# An antibody Fv against ribosomal protein uL18

The starting design was an antibody Fv that sat across the strands and adjoining loops of the bacterial large ribosomal subunit protein uL18, with both chains in contact.

Target sequence: MFKKVDRKASRQKKQMSIRNKISGTPERPRLSVFRSNTNIFAQLIDDVNGVTLVSASTIDKALKGSIANGGNIEAAKAVGKAIAERAKEKGIDAIVFDRSGYKYTGRVAALADAAREAGLSF

Starting design: VH: QVQLVQSGAEVKKPGASVKVSCKASGYTFTRHAMHWVRQAPGQGLEWMGYIIPYSGITKYHQNFKDRVTMTRDTSISTAYMELSRLRSDDTAVYYCARNIYGLGVNSAFEYWGQGTTVTVSS VL: DIVMSQSPSSLSASVGDRVTITCKSSQSIYYEGMGVNRLAWYQQKPGKSPKLLIYWASFRASGVPDRFSGSGSGTDFTLTISSLQPEDFATYYCQQTYNGFTFGQGTKLEIK

The two are predicted to dock like this:
């Protein structure tokens, strides 16, 4: 009999491991990703000052009208491009990527790749 | 798995100080702000401030900024709240609380300590 | 500070009832950068710490039963319990986290 993997518990364990290794600074903030089944959210976090410097999501005002489905690869790419463009407007060109316990596949990878293509170094 | 364990109840006289501790376990202490909230008997919840354990930076609510000091010791994953010049209306339960994983300091409080009763009486 | 006003201050209800509690902020708490309303709901039982139920107005926290739902936008928000259970008799608080961390005054839900 196979035991089902508890995806929520497994994700939370992975989030803890990643957070133990990285912190964001004002010069190189932490790109934090949060996803639901229908949306994806990104923040650039300065862990030194405890503030979010930049954010983007599939339901923010700028992106909402151009995204038909917030839960797919294309939406993740749009968020990745948006967070990178907004970062550059604030003079941020380097970040530390925090996949927040998610596997580096699918939407998370698409977001990161689009951010990299739009000019963030990591 | 995440736990916030606070120090025991305190009885104080007006004019004294109290220092409440909050020991964190089950996560990376330096990656999350620690908030302090109090609740007077029969009353609602009142936010007092937060500390960023990574940097030691604090933000206090205006009502407390003259009397509260929030500190931490990262080597033992412990946050502290000290309230000075106590008055009888400082009688309350004092809670530490931590933000939701990955959503930053301006998110809701996912984990709470058990509370520390502070009684100020003549 | 952003003022959070809850209504009613208390209500009596029976097991199985549908219950709604409202929360109004003195200004919009919609955060355009993420497209979310920075509004949370907590449950508190006597002698216990608050428990997070809802964040971002409508997102259920981990382990919270789906009979709890949140709605609203801008300044007007609602917590709904679709079928009241015996363990739901408690005090409920809303909180804004848009600018500061202000709580509503609470709503006490009592057994009828």
């Amino acid at each position: 009999m196979f035991k089902k993997v508890d995806r929520k518990a497994s994700r939370q364990k992975k989030q803890m491991s990643i957070r133990n290794k990285i912190s964001g600074t004002p010069e190189r903030p932490r790109l934090s990703v949060f996803r639901s089944n229908t949306n994806i959210f990104a923040q650039l976090i300065d862990d030194v000052n405890g503030v979010t410097l930049v954010s983007a999501s599939t339901i923010d005002k700028a992106l909402k009208g151009s995204i038909a489905n917030g839960g797919n690869i294309e939406a993740a790419k749009a968020v990745g491009k948006a967070i990178a463009e907004r970062a550059k407007e604030k003079g941020i060109d380097a970040i530390v990527f925090d996949r927040s316990g998610y596997k580096y596949t699918g939407r998370v990878a698409a977001l990161a790749d689009a951010a990299r293509e739009a000019g963030l170094s990591f | 798995q995440v736990q916030l364990v606070q120090s025991g109840a305190e009885v104080k006289k007006p004019g004294a100080s109290v220092k409440v501790s909050c020991k964190a376990s089950g996560y990376t202490f330096t990656r999350h702000a620690m908030h302090w909230v109090r609740q007077a008997p029969g009353q609602g919840l009142e936010w007092m401030g937060y500390i960023i354990p990574y940097s030691g930076i604090t933000k206090y609510h205006q009502n407390f900024k003259d009397r509260v000091t929030m500190t931490r010791d990262t080597s033992i994953s412990t946050a502290y709240m000290e309230l000075s010049r106590l008055r009888s209306d400082d009688t309350a339960v004092y809670y530490c609380a931590r933000n939701i994983y990955g959503l930053g300091v301006n998110s809701a409080f996912e984990y709470w300590g058990q509370g520390t009763t502070v009684t100020v009486s003549s | 500070d952003i003022v959070m006003s809850q209504s009613p201050s208390s209500l009596s209800a029976s097991v199985g009832d549908r219950v709604t509690i409202t929360c109004k902020s003195s200004q919009s708490i919609y955060y355009e950068g993420m497209g979310v309303n920075r509004l949370a709901w907590y449950q508190q039982k006597p002698g216990k710490s608050p428990k997070l139920l809802i964040y971002w107005a409508s997102f259920r926290a981990s382990g919270v039963p789906d009979r709890f739902s949140g709605s609203g936008s801008g300044t007007d928000f609602t917590l709904t319990i679709s079928s009241l259970q015996p363990e739901d008799f408690a005090t409920y608080y809303c909180q804004q986290t848009y600018n500061g961390f202000t709580f509503g005054q609470g709503t006490k839900l009592e057994i009828k």

Residues are numbered sequentially along each chain, not by an antibody scheme. Heavy-chain CDR-H1 lay against target R19, I22 and D98, CDR-H2 followed the target loop from V48 to G50, and CDR-H3 reached target S32, F34 and Q43 on the strands. The light chain covered target F34, F41 and S55 and extended to target K61.

Nothing was measured in the lab: the structures were predicted, and each effect was judged by a computed score for the interface. Each mutant was made from, and compared with, the best design up to that point, called the baseline.

## The target loops at K61 and N49

Light-chain E32T replaced a CDR-L1 glutamate that formed a salt bridge with target K61. Predicted binding was reduced, and the glutamate stayed. The mutant could not be placed with confidence, so its contacts are unknown, but a short, neutral threonine would presumably have lost the attraction to the lysine.

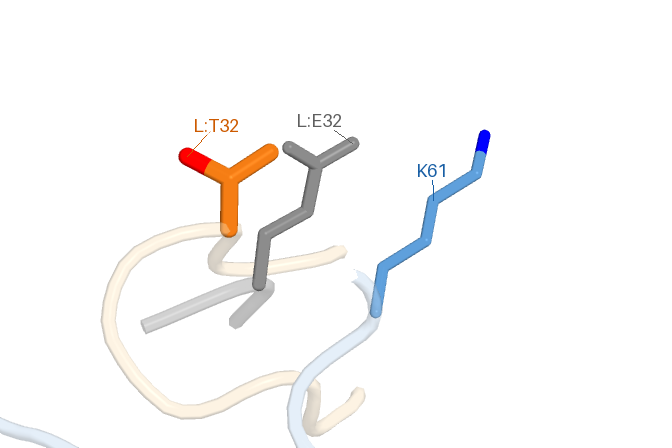
Light-chain E32T beside target K61, with the old side chain gray, the new one orange and the target blue. Dashes in these pictures mark polar contacts in a single prediction; the description keeps to bonds found in a majority of the models.

In CDR-H2, heavy-chain I57K exchanged an isoleucine resting against target N49 for a lysine. This was predicted to strengthen binding, and the mutant became the baseline. The lysine hydrogen-bonded to target N49 and lay against target V48. Further hydrogen bonds appeared from heavy-chain Y101 to target D98 and from the backbone of heavy-chain L103 to target Q43. Lysine probably suited this loop because it offered both a hydrocarbon stem for the valine and a donor for the asparagine.

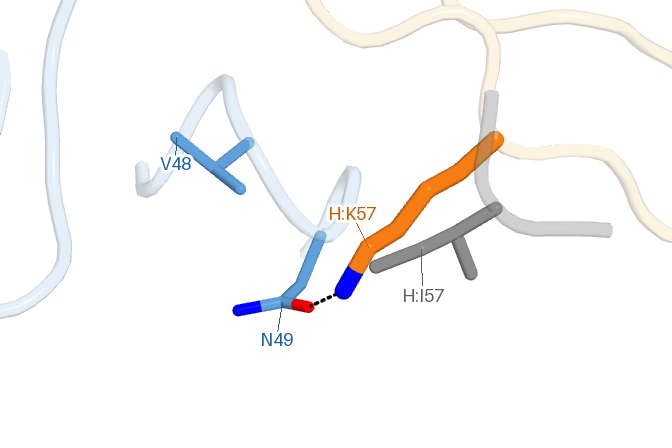
Heavy-chain I57K with target V48 and N49.

The next mutant was heavy-chain I52V + light-chain E32D + light-chain Y98S. The isoleucine had packed against target G50, the glutamate by now only grazed target D60 and K61, and the CDR-L3 tyrosine had no consistent contact. The combination was superior by the score, and all three replacements were carried forward. Valine still covered target G50, aspartate rested against target K61, and serine made no lasting contact, while heavy-chain K57 lost its packing on target V48. These modest shifts did not explain the gain, and no single replacement can be credited.

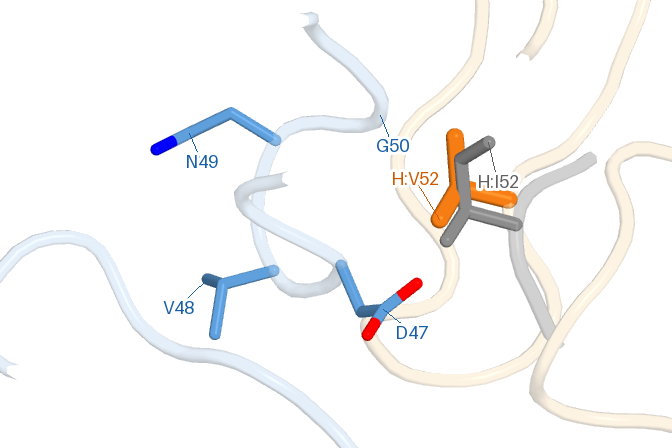
Heavy-chain I52V against target D47, V48, N49 and G50.

## CDR-L1 on the strands

Light-chain M34L altered a residue whose side chain lay among target F41, Q43 and S55 and whose backbone hydrogen-bonded to target S57. The mutant was predicted to bind more tightly, so leucine entered the baseline. It made the same contacts as methionine, which left the reason open. One possibility is that a branched side chain with fewer rotatable bonds filled the site at a smaller cost in flexibility.

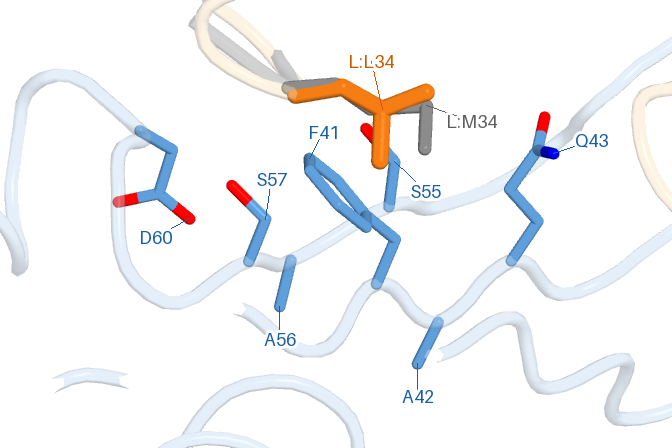
Light-chain M34L among target F41, Q43, S55 and S57.

Nearby, light-chain Y31W put tryptophan in place of a tyrosine hydrogen-bonded to target S55. Predicted binding was essentially unchanged, and the baseline kept tyrosine. The indole packed against target T52 and S55 without that hydrogen bond. Light-chain L34 also picked up target A56, while light-chain D32 left target K61. The added packing may have roughly paid for what was lost.

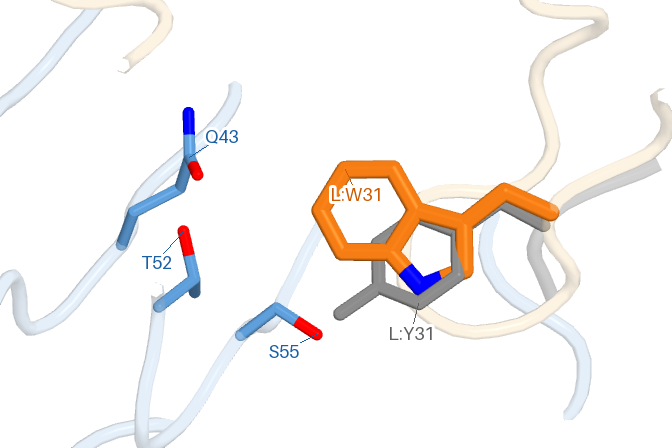
Light-chain Y31W with target Q43, T52 and S55.

## CDR-H1 and CDR-H3

Heavy-chain T28S removed a methyl group from a threonine that had hydrogen-bonded to target N20 at the start but had no regular partner in this baseline. The two designs scored about alike, and threonine was retained. Serine found no partner either, consistent with a position that contributed little.

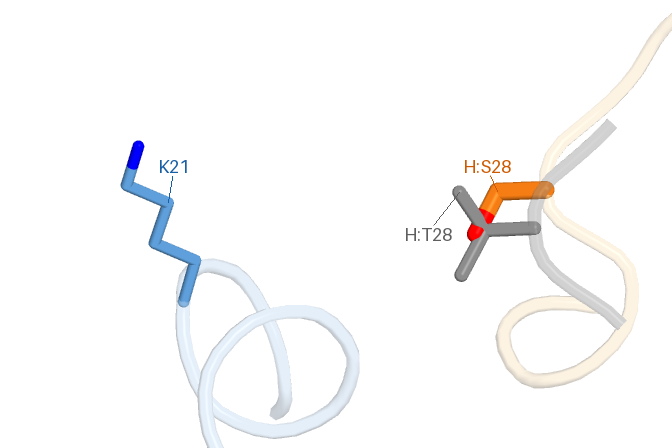
Heavy-chain T28S near target K21.

In CDR-H3, heavy-chain L103Y changed the leucine that packed against target F34. The mutant was expected to be a weaker binder and was set aside. Tyrosine only brushed target F34, Q43 and I45, and the hydrogen bonds from heavy-chain K57 to target N49 and from heavy-chain Y101 to target D98 disappeared. The longer, rigid ring probably fitted poorly where leucine had sat, disturbing other parts of the heavy chain.

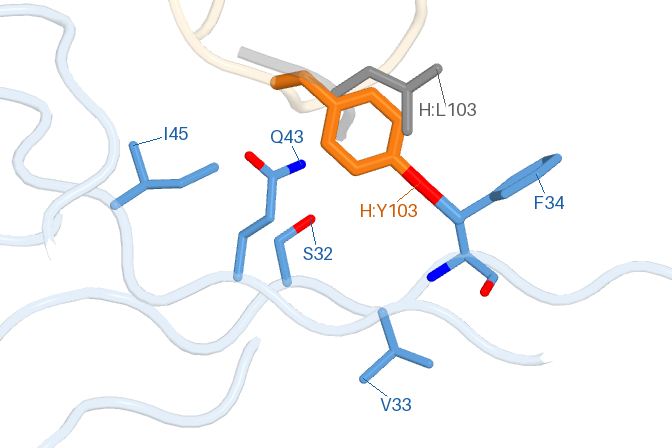
Heavy-chain L103Y among target S32, F34, Q43 and I45.

Heavy-chain R31N + heavy-chain G104Y + light-chain F59Y involved three loops at once. The arginine had formed a salt bridge with target D98, packed against target I22 and hydrogen-bonded to its backbone, all close to the like charge of target R30. The glycine had skimmed target Q43 and I45, and the phenylalanine had lain against target F34 and F41. Predicted binding was sharply reduced, and none of the three was kept. No reliable pose emerged. Losing the arginine's interactions, crowding the glycine's site and adding a hydroxyl to a nonpolar contact are all plausible causes, but this mutant could not separate them.

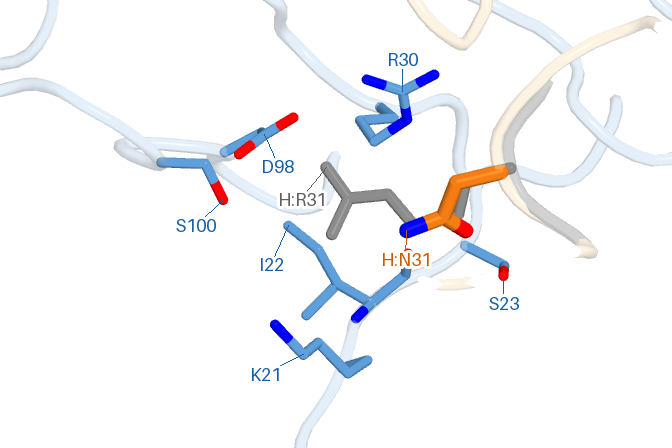
Heavy-chain R31N, laid onto the baseline pose, with target I22, R30 and D98.

## The light chain around F34 and F41

Light-chain D32E + G33P + L34F rewrote a continuous stretch of CDR-L1. The aspartate had touched target K61, and the glycine had lightly met target S55, A56, S57, D60 and R86. The leucine had occupied the site at target F41, Q43 and S55, with its backbone bonded to target S57. This mutant was predicted to bind far more weakly, and the baseline stood. Its placement was too uncertain to read contacts from. Proline may have imposed an unsuitable backbone shape, or phenylalanine may have overfilled the leucine's site, but neither was tested alone.

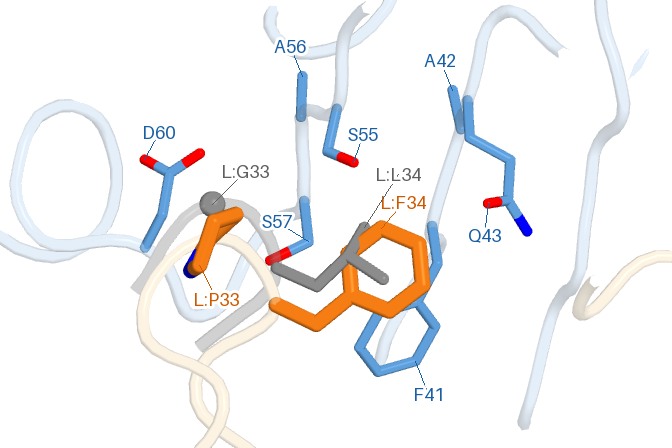
Light-chain G33P + L34F with target F41, Q43, S55, S57 and D60.

Light-chain Y55F took the hydroxyl off a framework tyrosine lying against target F34. Predicted binding was improved, making this the new baseline. The ring kept its contact, while elsewhere heavy-chain R31 gained packing against target R30 and heavy-chain G102 lost its backbone hydrogen bond to target Q43. The contacts gave no clear explanation, though a wholly nonpolar ring may have been easier to bury beside the target's phenylalanine.

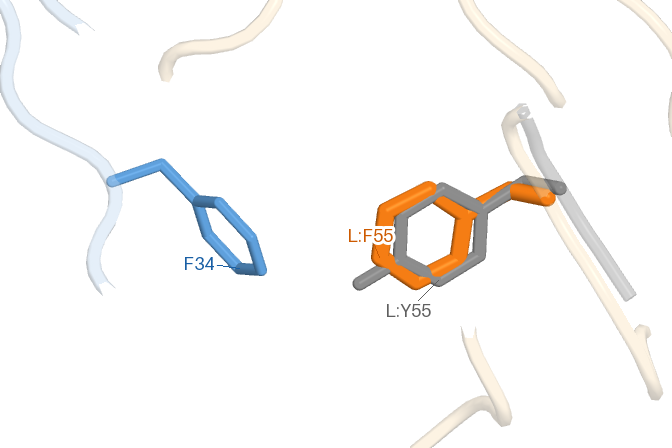
Light-chain Y55F beside target F34.

## The heavy-chain rim and the light-chain loops

Heavy-chain T30N changed a CDR-H1 threonine in only glancing contact with target S23 and D47. It made no appreciable difference to predicted binding and was not adopted. Asparagine merely grazed target D47, so one small polar residue on the rim seemed as good as the other.

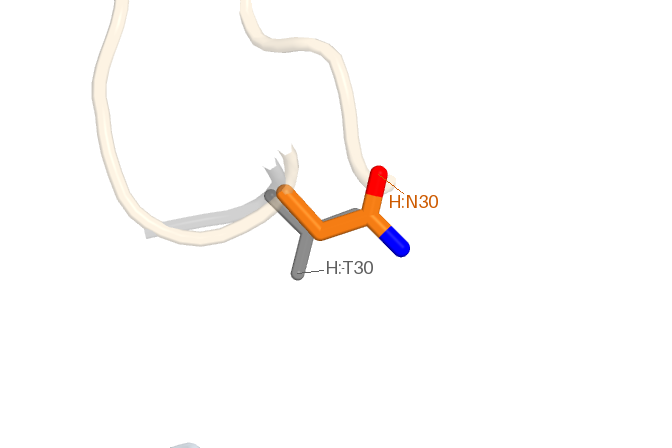
Heavy-chain T30N, with the baseline laid onto the mutant's pose and no target residue near enough to draw.

In CDR-L2, light-chain W56Y substituted tyrosine for a tryptophan spanning target F34 and F41. The replacement was predicted to weaken binding, so tryptophan remained. Tyrosine reached only target F41. Light-chain F59 also lost target F34, heavy-chain V52 lost target N49, and a backbone hydrogen bond between light-chain D32 and target K61 disappeared. The broad indole probably bridged the two phenylalanines in a way that a single ring could not.

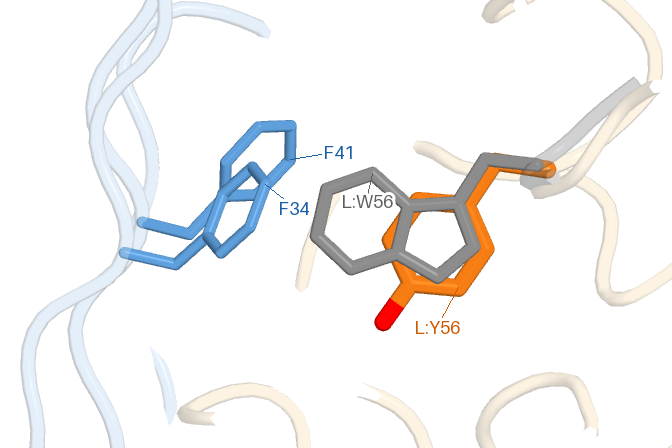
Light-chain W56Y with target F34 and F41.

Light-chain D32E, now on its own, lengthened the aspartate whose backbone bonded to that of target K61. Predicted binding stayed about level, and aspartate was kept. Glutamate made a salt bridge to the lysine instead. Either acid thus appeared to serve where threonine had not, which also suggests that the earlier mutants swapping these acids owed their outcomes to their other replacements.

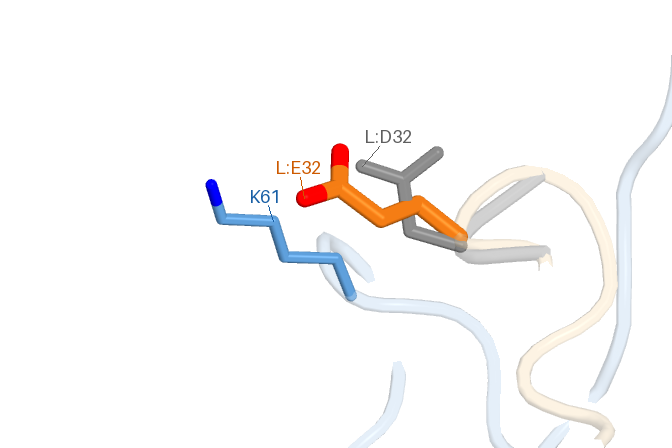
Light-chain D32E beside target K61.

## CDR-H2, CDR-H3 and their surroundings

Heavy-chain S55F + heavy-chain G104V + light-chain Y31T followed. The serine had packed against target V48 and hydrogen-bonded to its backbone, the glycine had just reached target I45, and the tyrosine had both packed against and hydrogen-bonded to target S55. The mutant was far inferior by the score and was dropped. Phenylalanine met target V48 without the hydrogen bond, valine packed against target I45, and threonine held no contact. Heavy-chain V52 came away from target N49 and G50, and heavy-chain R31 lost its packing on target R30. Meanwhile, light-chain Y30 gained target K61, and the backbone of light-chain L34 bonded to target S55. Lost side-chain hydrogen bonds or added bulk in CDR-H3 could have unsettled the interface, but their shares are unknown.

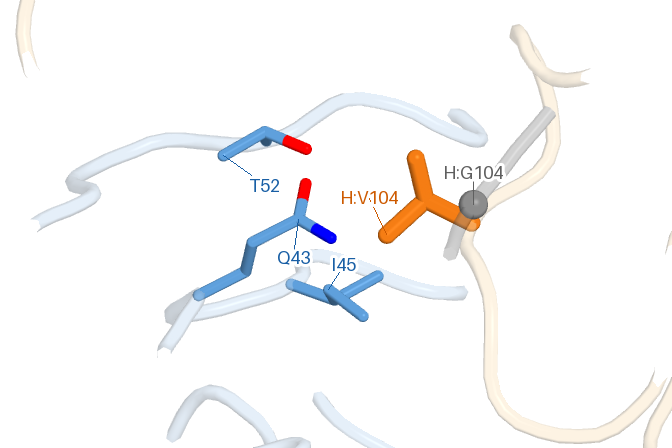
Heavy-chain G104V with target Q43, I45 and T52.

Heavy-chain T30P returned to the threonine that skimmed target S23 and D47. Predicted binding was effectively unchanged, as was the baseline. Proline made no persistent contact, and its tolerance, like that of asparagine, suggested that little depended on this side chain.

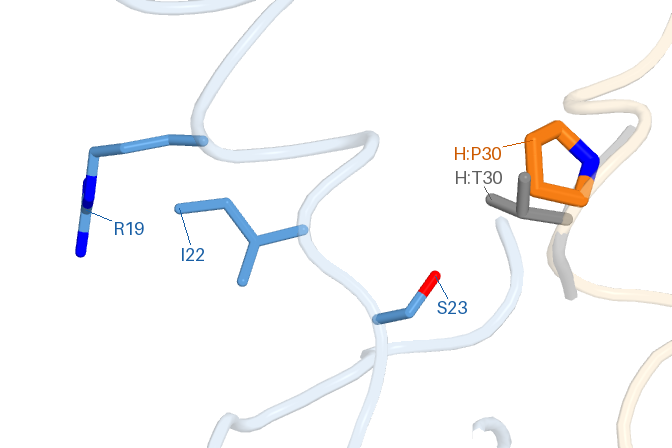
Heavy-chain T30P near target R19, I22 and S23.

Heavy-chain Y54K replaced a CDR-H2 ring lying against target D47 and V48. The mutant was expected to bind about as well as the baseline, which kept its tyrosine. Lysine packed against the same residues, so its aliphatic stem apparently covered this surface adequately.

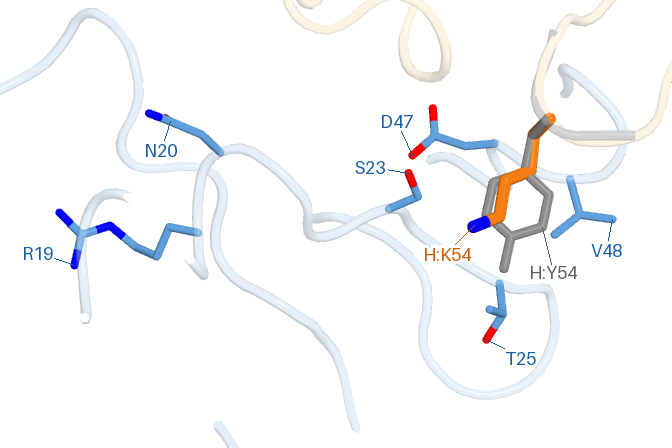
Heavy-chain Y54K with target S23, D47 and V48.

Heavy-chain Y101N shortened a CDR-H3 tyrosine that hydrogen-bonded to target D98 and packed against target D98 and S100. The result was neither clearly superior nor inferior by the score, and tyrosine stayed. Asparagine retained only a faint touch on target S100. The contacts did not explain this tolerance, a reminder that a modelled hydrogen bond need not contribute much.

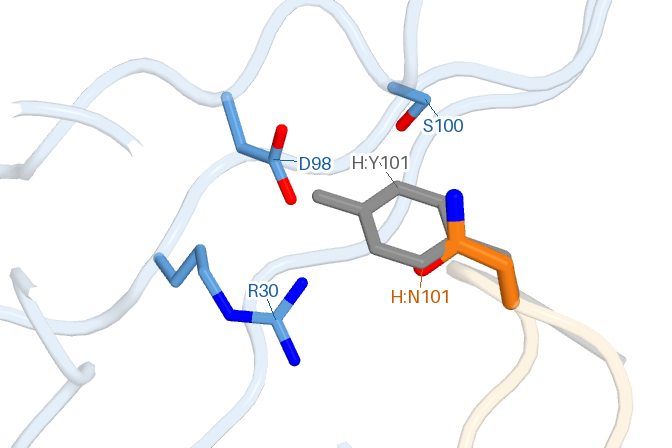
Heavy-chain Y101N with target R30, D98 and S100.

## The whole interface

The best design was the baseline established by light-chain Y55F. It carried heavy-chain I52V + I57K and light-chain E32D + M34L + Y55F + Y98S. Its interface was confidently modelled, and it was predicted to bind far more tightly than the start.

Final design: VH: QVQLVQSGAEVKKPGASVKVSCKASGYTFTRHAMHWVRQAPGQGLEWMGYIVPYSGKTKYHQNFKDRVTMTRDTSISTAYMELSRLRSDDTAVYYCARNIYGLGVNSAFEYWGQGTTVTVSS VL: DIVMSQSPSSLSASVGDRVTITCKSSQSIYYDGLGVNRLAWYQQKPGKSPKLLIFWASFRASGVPDRFSGSGSGTDFTLTISSLQPEDFATYYCQQTSNGFTFGQGTKLEIK

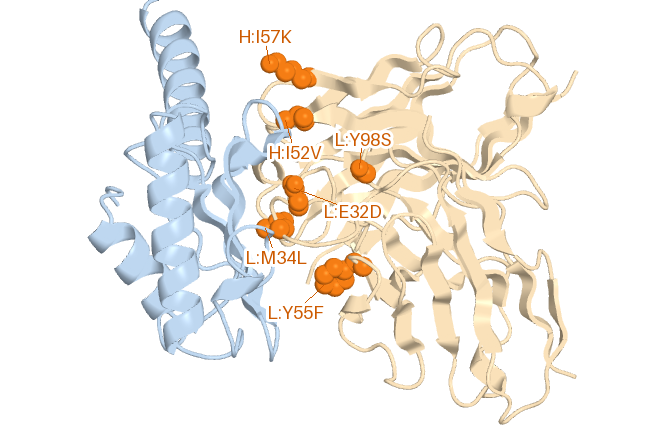
The final complex, with the target pale blue, the binder pale orange and the side chains that differ from the start as orange spheres.

Above all, the predictions favored a well-fitted nonpolar cover for target F34 and F41: leucine at heavy-chain 103 and light-chain 34, phenylalanine at light-chain 55 and tryptophan at light-chain 56, with light-chain V36 and F59 alongside. Tyrosine was the poorer choice at heavy-chain 103 and at light-chain 55 and 56.

Around that patch, they favored lysine at heavy-chain 57 for target N49 and either acid at light-chain 32 for target K61. Tyrosine and tryptophan both served at light-chain 31, and heavy-chain 28, 30, 54 and 101 tolerated the replacements tried.

The largest predicted losses came from combined replacements, so the remaining advice is less certain. The predictions favored designs that kept heavy-chain R31 for target D98 and I22, and heavy-chain S55 for the backbone of target V48. Every one of those large losses also involved replacing a loop glycine close to the target, so bulky or rigid residues are probably best avoided at heavy-chain 104 and light-chain 33.